# A nanobody against the AbiEi antitoxin

Target, an AbiEi antitoxin and transcriptional regulator from a type IV toxin-antitoxin system: MYKIRNTDKQKILLQTDQRIFKTSDLALLWDIQNRNTLTKTIQRYIDRGILFRIYKGLYSTLPVEDLNKYEVGCAIGGPFSYISAETILAKEGIIFQDIKKITLFGKKQKEITIGDTTYLCRYLNDRFLLNRAGINDNKGYSVATVQRALADLRHINPKFFVDNNLSIREKEVNNLSKEIGYNDSSK

Starting nanobody: EVQLVESGGGLVQPGGSLRLSCAASGFSVSVRQMAWFRQAPGKEREFVAESDEDGDTAYGASVVGRFTMSRDDSKNTVYLQMNSLRAEDTAVYYCAAFRGLYYTLEGLYWGQGTLVTVSS

A model of the two together, with the target as the first chain:
């Protein structure tokens, strides 16, 4: 009976497409309601090499170097956070940014380095954060369109300018900024 | 199976206080990220507060410094203490629980809500 239950928890963990887990994700997947039991189970799976600790409260079934950086970023940024700003502009070839830096918006200002990658989460007021226009929500991470990323950057730096921007239509960015509510001066 | 039942809403004068409760069943609040949202008439649902399983909290800009979220694991209940209430705090207040696998609004369990009216 004991061996069957451990096999079920390991099987459930390895059969999901999800690779990064908060403590609460593991509680849900394993249907563990007791916090001490949950903590001991997590530690046992770390000791067995099935789970890897990324940092407090965040675990994975893959080594850090093999993880999807957008998933790591959004797990750090918390609920409703999304990849945006310099990371998206650089991905689209509009600006240069070090590949080892991932930028996002969320409920709290945070800067954390995991492995060789630095995650910068900037605060965004919940009025704008919860407006999902120009954000593609996926399982495990969310990512801005280039229009949203530029609107976001201009919101925090109104003087932000991009040279030779043939791939961006300013009218579309301006329309999206109005839809989000970035057209007033409130922060 | 998963149920969230809010209580403690009512009519209060500006400057007053109320304490909202959210009794959970079907899961333990001690292992779940929990939140409060509110929705005023004719407006979209607004984030109010959240608390993770370690007790770390975050608040919406319109309520920070006035509202405090807390947990009582022994009663499987989360609370929202609302102080210095203003007319703009009038709304239906919703308790929410994160499902853990989704970090979007679609990934939340919702209660039925409790009405708070702030008027003089």
């Amino acid at each position: 009976m004991y061996k069957i239950r451990n096999t079920d928890k390991q099987k459930i963990l390895l059969q999901t497409d999800q690779r990064i887990f908060k403590t609460s994700d593991l509680a849900l997947l394993w249907d563990i309601q007791n916090r001490n039991t949950l903590t001991k189970t997590i530690q046992r799976y770390i000791d067995r090499g099935i789970l890897f600790r990324i940092y407090k409260g965040l675990y994975s079934t893959l080594p850090v170097e093999d993880l999807n950086k957008y998933e790591v970023g959004c797990a750090i940024g918390g609920p409703f956070s999304y990849i945006s700003a310099e990371t998206i502009l650089a991905k689209e070839g509009i600006i240069f940014q070090d590949i080892k830096k991932i930028t996002l918006f969320g409920k709290k200002q945070k800067e954390i380095t995991i492995g060789d990658t630095t995650y910068l989460c900037r605060y965004l007021n919940d009025r704008f954060l919860l407006n999902r226009a120009g954000i593609n929500d996926n399982k495990g991470y969310s990512v801005a369109t280039v229009q949203r990323a530029l609107a976001d950057l201009r919101h925090i730096n109104p003087k932000f300018f991009v040279d030779n921007n043939l791939s961006i239509r300013e009218k579309e960015v301006n329309n999206l900024s109005k839809e989000i509510g970035y057209n007033d001066s409130s922060k | 199976e998963v149920q969230l039942v809010e209580s403690g809403g009512g009519l209060v004068q500006p400057g007053g206080s109320l304490r909202l409760s959210c009794a959970a069943s079907g899961f333990s609040v001690s292992v779940r990220q929990m939140a409060w949202f509110r929705q005023a008439p004719g407006k979209e649902r607004e984030f109010v507060a959240e608390s993770d399983e370690d007790g770390d909290t975050a608040y919406g800009a319109s309520v920070v410094g006035r509202f405090t979220m807390s947990r009582d694991d022994s009663k499987n209940t989360v609370y929202l203490q609302m102080n210095s209430l203003r007319a703009e705090d009038t709304a239906v207040y919703y308790c929410a629980a994160f499902r853990g696998l989704y970090y979007t609004l679609e990934g939340l369990y919702w209660g039925q809500g409790t009405l708070v009216t702030v008027s003089s």

Numbering is sequential along each chain. The site combines the target's helical residues around Ser24, Asp25 and Arg35 with basic Lys22 and Lys107 and a loop carrying Pro79. The binder meets it mainly through its three variable loops, CDR1 to CDR3, and every change is made in the binder. All structures and outcomes here are computed, not measured.

## CDR1 and CDR3 contacts

Trial 1. True or false: the S28G, L108F variant binds less tightly than the running best, here the starting design?

Result: True, as predicted. The binder's Ser28 rests against the target's Gln33 and hydrogen-bonds to it through its backbone, while CDR3's Leu108 grazes the target's Phe80. The variant has no reliable pose, so its contacts are unknown.

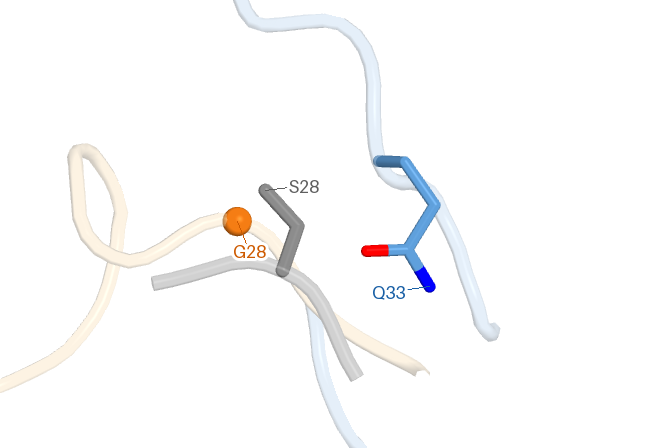
S28G near the target's Gln33, with the old side chain gray, the new orange and target residues blue. Throughout, dashed lines are the polar contacts of just the one model drawn; a bond that most other predictions lack is treated as absent in the text.

Trial 2. Are G100N and Y103I likely to make the binder stickier?

Result: No, it is predicted to be less sticky. In CDR3, Gly100 skims the target, while Tyr103 lies against the target's Lys22 and Pro79 and hydrogen-bonds to Asp25. Isoleucine has no hydroxyl to offer, but the new pose is too uncertain to assign blame.

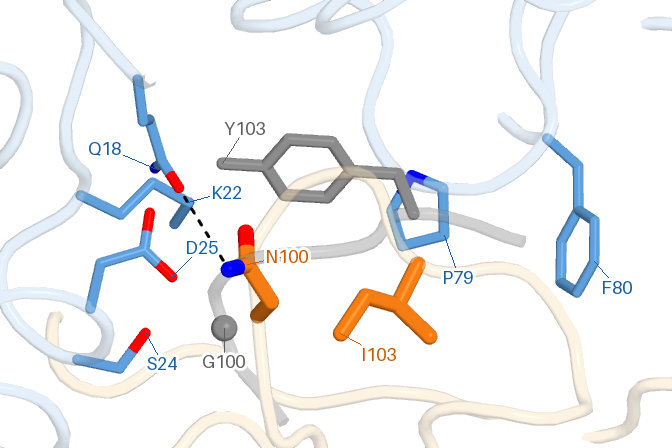
Y103I and G100N near the target's Lys22, Asp25 and Pro79.

Trial 3. Is binding worse or better with D56Y and G100S?

Result: Worse, by prediction, with no dependable pose. CDR2's Asp56 has no lasting contact, and Gly100 only brushes the target's Asp25 and Leu28, so the contacts explain little.

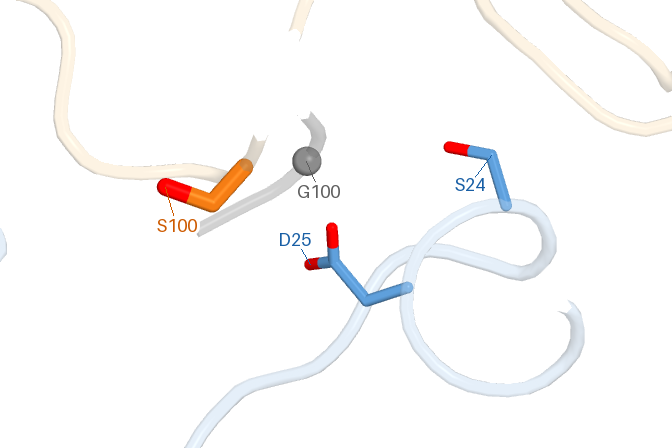
G100S near the target's Ser24 and Asp25.

Trial 4. Would you expect S28G and R99Y to loosen the binder's hold?

Result: Yes, the modelled hold loosens, and the pose is unclear. CDR3's Arg99 only grazes the target's Leu28. Both Gly28 variants fare worse, perhaps because glycine makes CDR1 floppier beside the target's Gln33, but neither isolates that change.

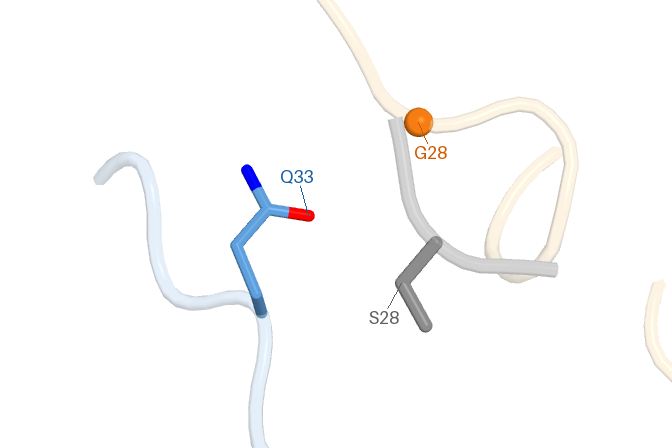
S28G beside the target's Gln33.

## CDR2 and position 102

Trial 5. Do D54E and Y102W undermine what the running best does well?

Result: No, they build on it with a large predicted gain, and both are carried forward. In CDR2, Glu54 keeps aspartate's salt bridge to the target's Arg35 and, being longer, also hydrogen-bonds to Thr23 and touches Gly57. In CDR3, the broader Trp102 adds the target's Gly140 to tyrosine's contact with Lys139. The binder's Asp52 also gains a salt bridge to the target's Lys22. Either change could be responsible.

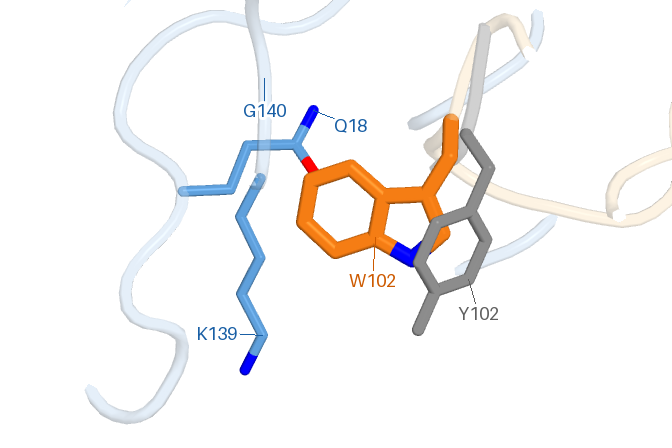
Y102W near the target's Gln18, Lys139 and Gly140.

Trial 6. What is the binding consequence of D56G and A58F?

Result: Sharply reduced binding is predicted, without a trustworthy pose. The binder's Asp56 has no steady partner, but CDR2's small Ala58 sits against the target's Lys107, where a phenyl ring may not fit.

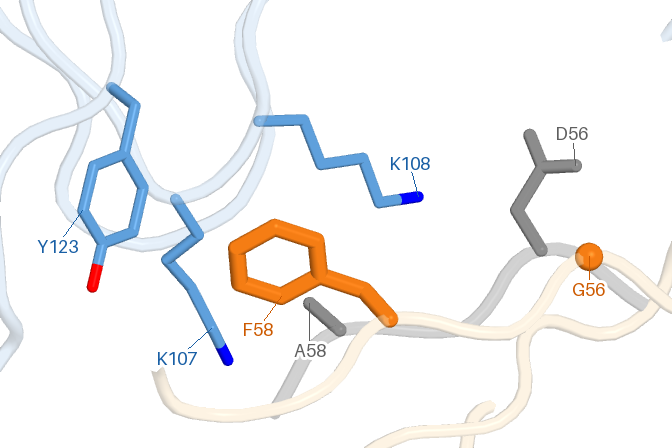
A58F and D56G near the target's Lys107, Lys108 and Tyr123.

Trial 7. True or false: the S28L, W102T variant binds less tightly than the running best?

Result: True, with much weaker predicted binding. The binder's Leu28 still touches the target's Gln33 but loses serine's backbone hydrogen bond. Small Thr102 hardly reaches the target's Gly140 and gives up Lys139, and the binder's Asp52 loses its salt bridge. Lost ring surface plausibly contributes.

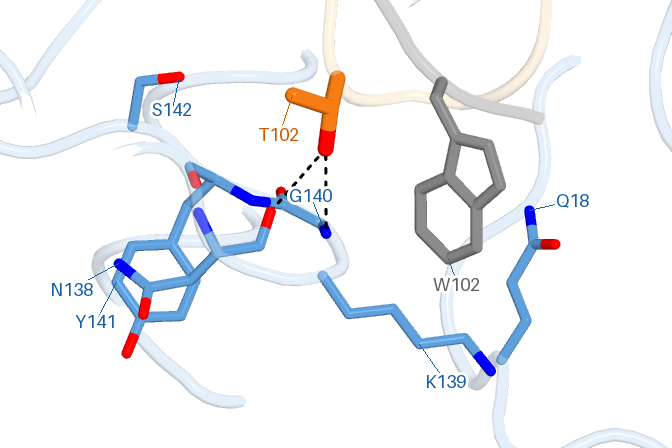
W102T near the target's Lys139, Gly140 and Tyr141.

Trial 8. Are E54Y and W102Y likely to make the binder stickier?

Result: No, it is predicted to be far less sticky, and its pose is unresolved. Position 102 reverts to its original ring, while neutral Tyr54 cannot replace glutamate's salt bridge to the target's Arg35. This suggests that the charge matters.

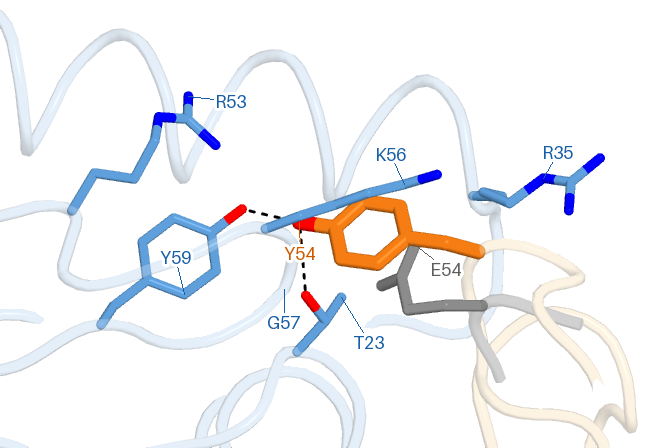
E54Y near the target's Thr23, Arg35 and Gly57.

## The middle of CDR3

Trial 9. Is binding worse or better with F98Q and Y103R?

Result: Better, by prediction, and both join the running best. The binder's Phe98 lies on the target's Pro79 and Phe80, whereas polar Gln98 hydrogen-bonds to Ser24 and Asp25. Arg103 trades tyrosine's contacts with the target's Pro79 and Phe80 for glancing ones, including Gly140 and Tyr141. The gain comes despite less packing on that loop.

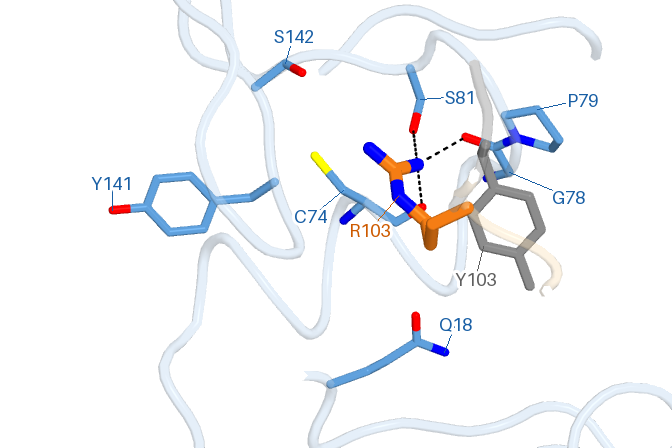
Y103R near the target's Gln18, Pro79 and Tyr141.

Trial 10. Would you expect L101I and R103F to loosen the hold?

Result: No, the predicted hold is about the same, and the running best stays. The binder's Ile101 covers the target's Asp25 and Leu29 just as leucine does. Phe103 replaces arginine's light contacts with packing on the target's Pro79, which the binder's Trp102 leaves, so the exchanges may cancel.

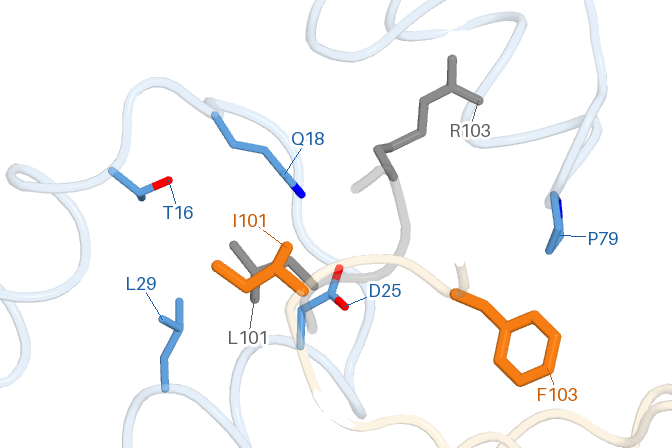
R103F and L101I near the target's Asp25, Leu29 and Pro79, with the old binder laid onto the new pose.

## Around the target's lysines

Trial 11. Do F27P and D52E undermine what the running best does well?

Result: Yes, predicted binding falls steeply, with no convincing pose. CDR1's Phe27 only brushes the target's Gln33, though proline could distort that loop. Glu52 retains the charge with which aspartate pairs with the target's Lys22, but may be too long.

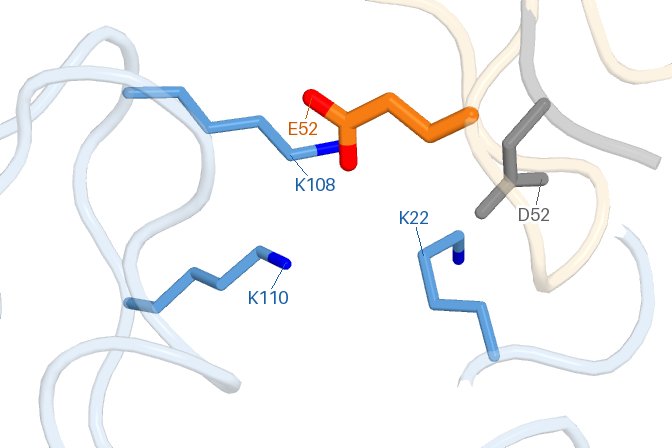
D52E near the target's Lys22, Lys108 and Lys110, with the variant laid onto the earlier pose.

Trial 12. What is the binding consequence of E50R and L101G?

Result: Greatly reduced binding is predicted, and the pose is uncertain. CDR2's Glu50 forms a salt bridge with the target's Lys107, which arginine would be expected to repel. Gly101 removes the side chain covering the target's Asp25 and Leu29. Either could hurt.

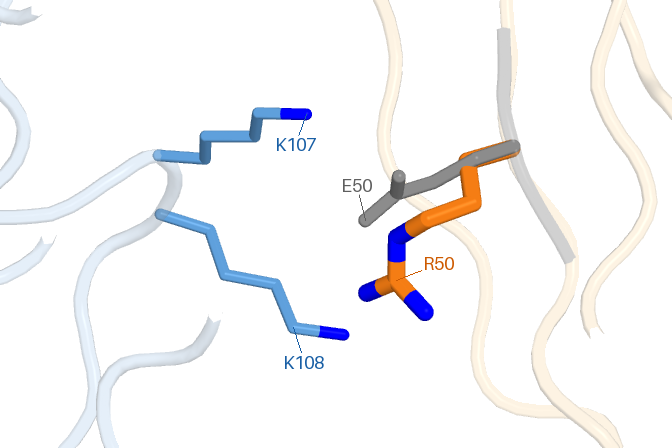
E50R near the target's Lys107 and Lys108, with the variant laid onto the earlier pose.

Trial 13. True or false: the F27L, D52S variant binds less tightly than the running best?

Result: True, predicted binding weakens. The binder's Leu27 grazes the target's Gln33 as phenylalanine does. Neutral Ser52 scarcely reaches the target's Lys22, so the lost salt bridge is the likelier cause.

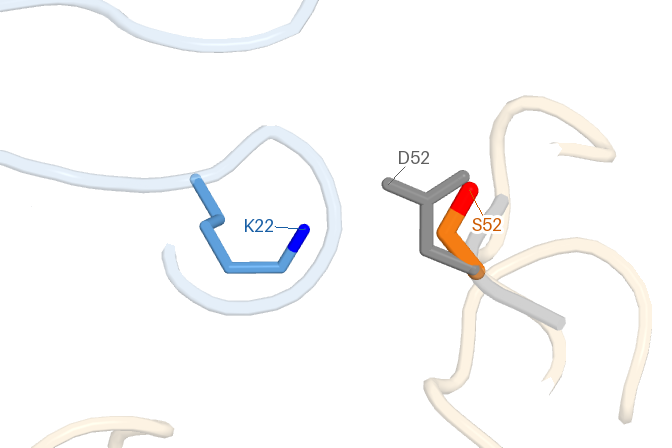
D52S beside the target's Lys22.

## Around position 98

Trial 14. Are R32I and Q98L likely to make the binder stickier?

Result: No, it is predicted to be much less sticky. CDR1's Arg32 lightly touches the target's Ser24, Leu28 and Gln33. Leu98 cannot make glutamine's side-chain hydrogen bonds, but without a reliable pose the cause stays open.

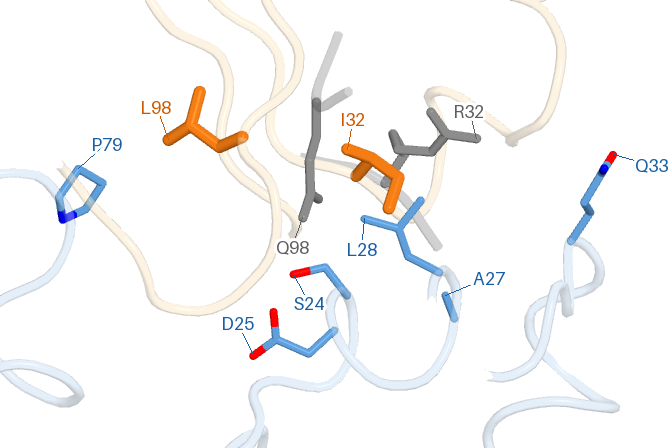
Q98L and R32I near the target's Ser24, Asp25 and Gln33.

Trial 15. Is binding worse or better with Q98P and G107Y?

Result: Better, by prediction, and both are carried forward. The binder's Pro98 gives up the hydrogen bonds to the target's Ser24 and Asp25, so these are evidently dispensable. Neither it nor CDR3's Tyr107 contacts the target steadily. However, the binder's Trp102 now hydrogen-bonds to the backbone of the target's Ile20 and packs against Asp25 and Cys74. The changes may act by reshaping CDR3.

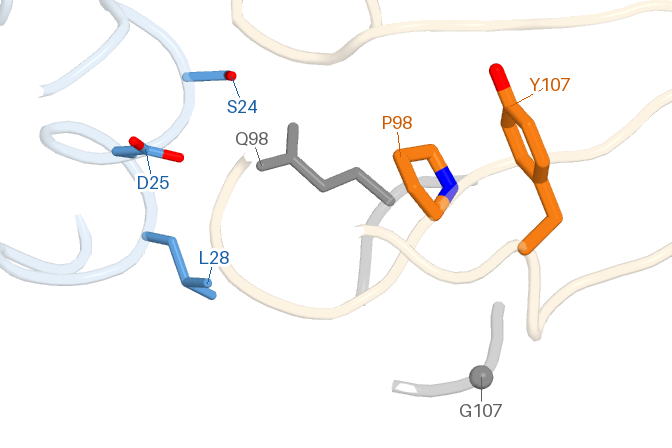
Q98P and G107Y near the target's Ser24, Asp25 and Leu28.

## Across the three loops

Trial 16. Would you expect S30D and R103D to loosen the hold?

Result: Yes, the predicted hold loosens greatly. CDR1's Asp30 keeps serine's backbone hydrogen bond to the target's Arg35 and adds a salt bridge. But the binder's Arg103 by now packs against the target's Gly140 and Tyr141 and hydrogen-bonds to Ser142, all of which short Asp103 loses. The binder's Asp56 also loses its salt bridges to the target's Lys108 and Lys110.

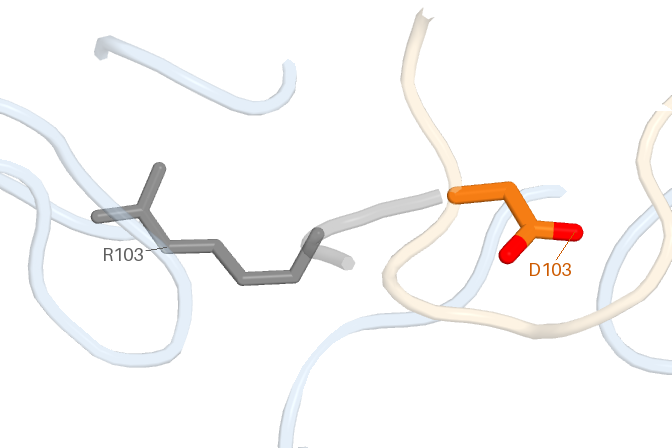
R103D, with the old binder laid onto the new pose and no target residue close enough to draw.

Trial 17. Do G55D and W102L undermine what the running best does well?

Result: Yes, modelled binding declines. CDR2's position 55 has no steady contact before or after. The binder's Leu102 touches the target's Ile20 and Lys22, but loses tryptophan's hydrogen bond to Ile20 and its packing on Asp25, Cys74, Ala75 and Gly78. The missing indole ring probably explains the decline.

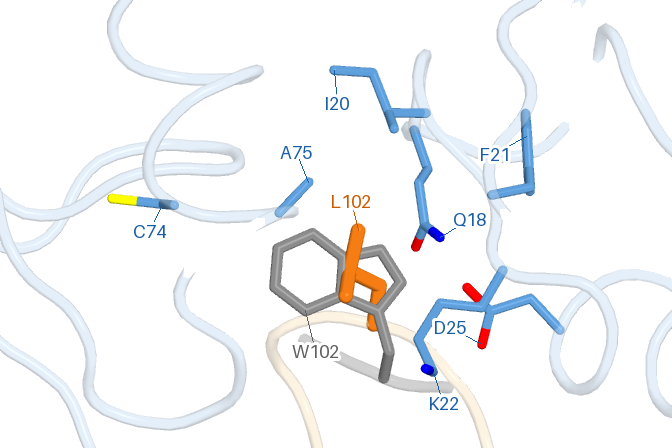
W102L near the target's Ile20, Lys22, Asp25 and Cys74.

Trial 18. What is the binding consequence of S28Y and E53T?

Result: Much weaker binding is predicted. The binder's Tyr28 touches the target's Gln33 without serine's backbone hydrogen bond. CDR2's Glu53 hydrogen-bonds to the target's Thr23 and Ser24, whereas shorter Thr53 keeps only a backbone bond to Arg35. The binder's Glu50, Asp52 and Asp56 also lose salt bridges, suggesting that CDR2 is unseated.

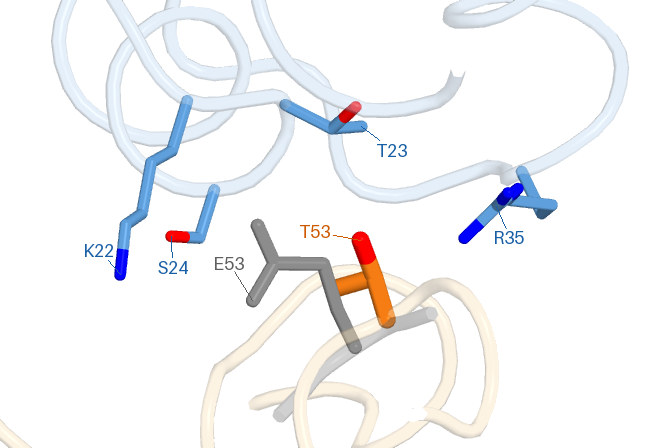
E53T near the target's Thr23, Ser24 and Arg35.

## What this target wants

The best design, from trial 15, carries D54E, F98P, Y102W, Y103R and G107Y. It is predicted to bind far better than the start, with a confidently modelled interface.

Final sequence: EVQLVESGGGLVQPGGSLRLSCAASGFSVSVRQMAWFRQAPGKEREFVAESDEEGDTAYGASVVGRFTMSRDDSKNTVYLQMNSLRAEDTAVYYCAAPRGLWRTLEYLYWGQGTLVTVSS

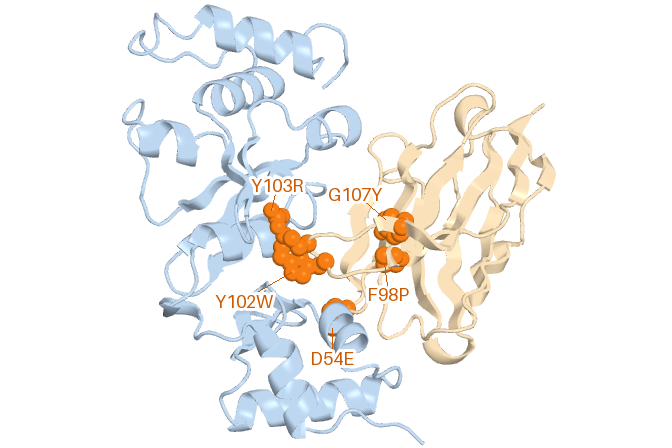
The final complex, with the target pale blue, the binder pale orange and side chains differing from the start as orange spheres.

Because the changes come in pairs, individual preferences are inferences. The predictions favor an acidic CDR2: Glu50, Asp52, Glu54 and Asp56 pair respectively with the target's Lys107, Lys22, Arg35 and Lys108/Lys110, while Glu53 reaches its Thr23 and Ser24. In CDR1, they favor keeping Ser28 against the target's Gln33 and Val31 against its Ala27 and Leu38.

In CDR3, they favor a branched hydrophobic side chain at 101, tryptophan at 102 and a large residue such as arginine at 103, with Pro98 and Tyr107 as possible supports. They argue against removing or reversing CDR2's charges, adding bulk at 58, shrinking 101 or 102, and placing a short acid at 103.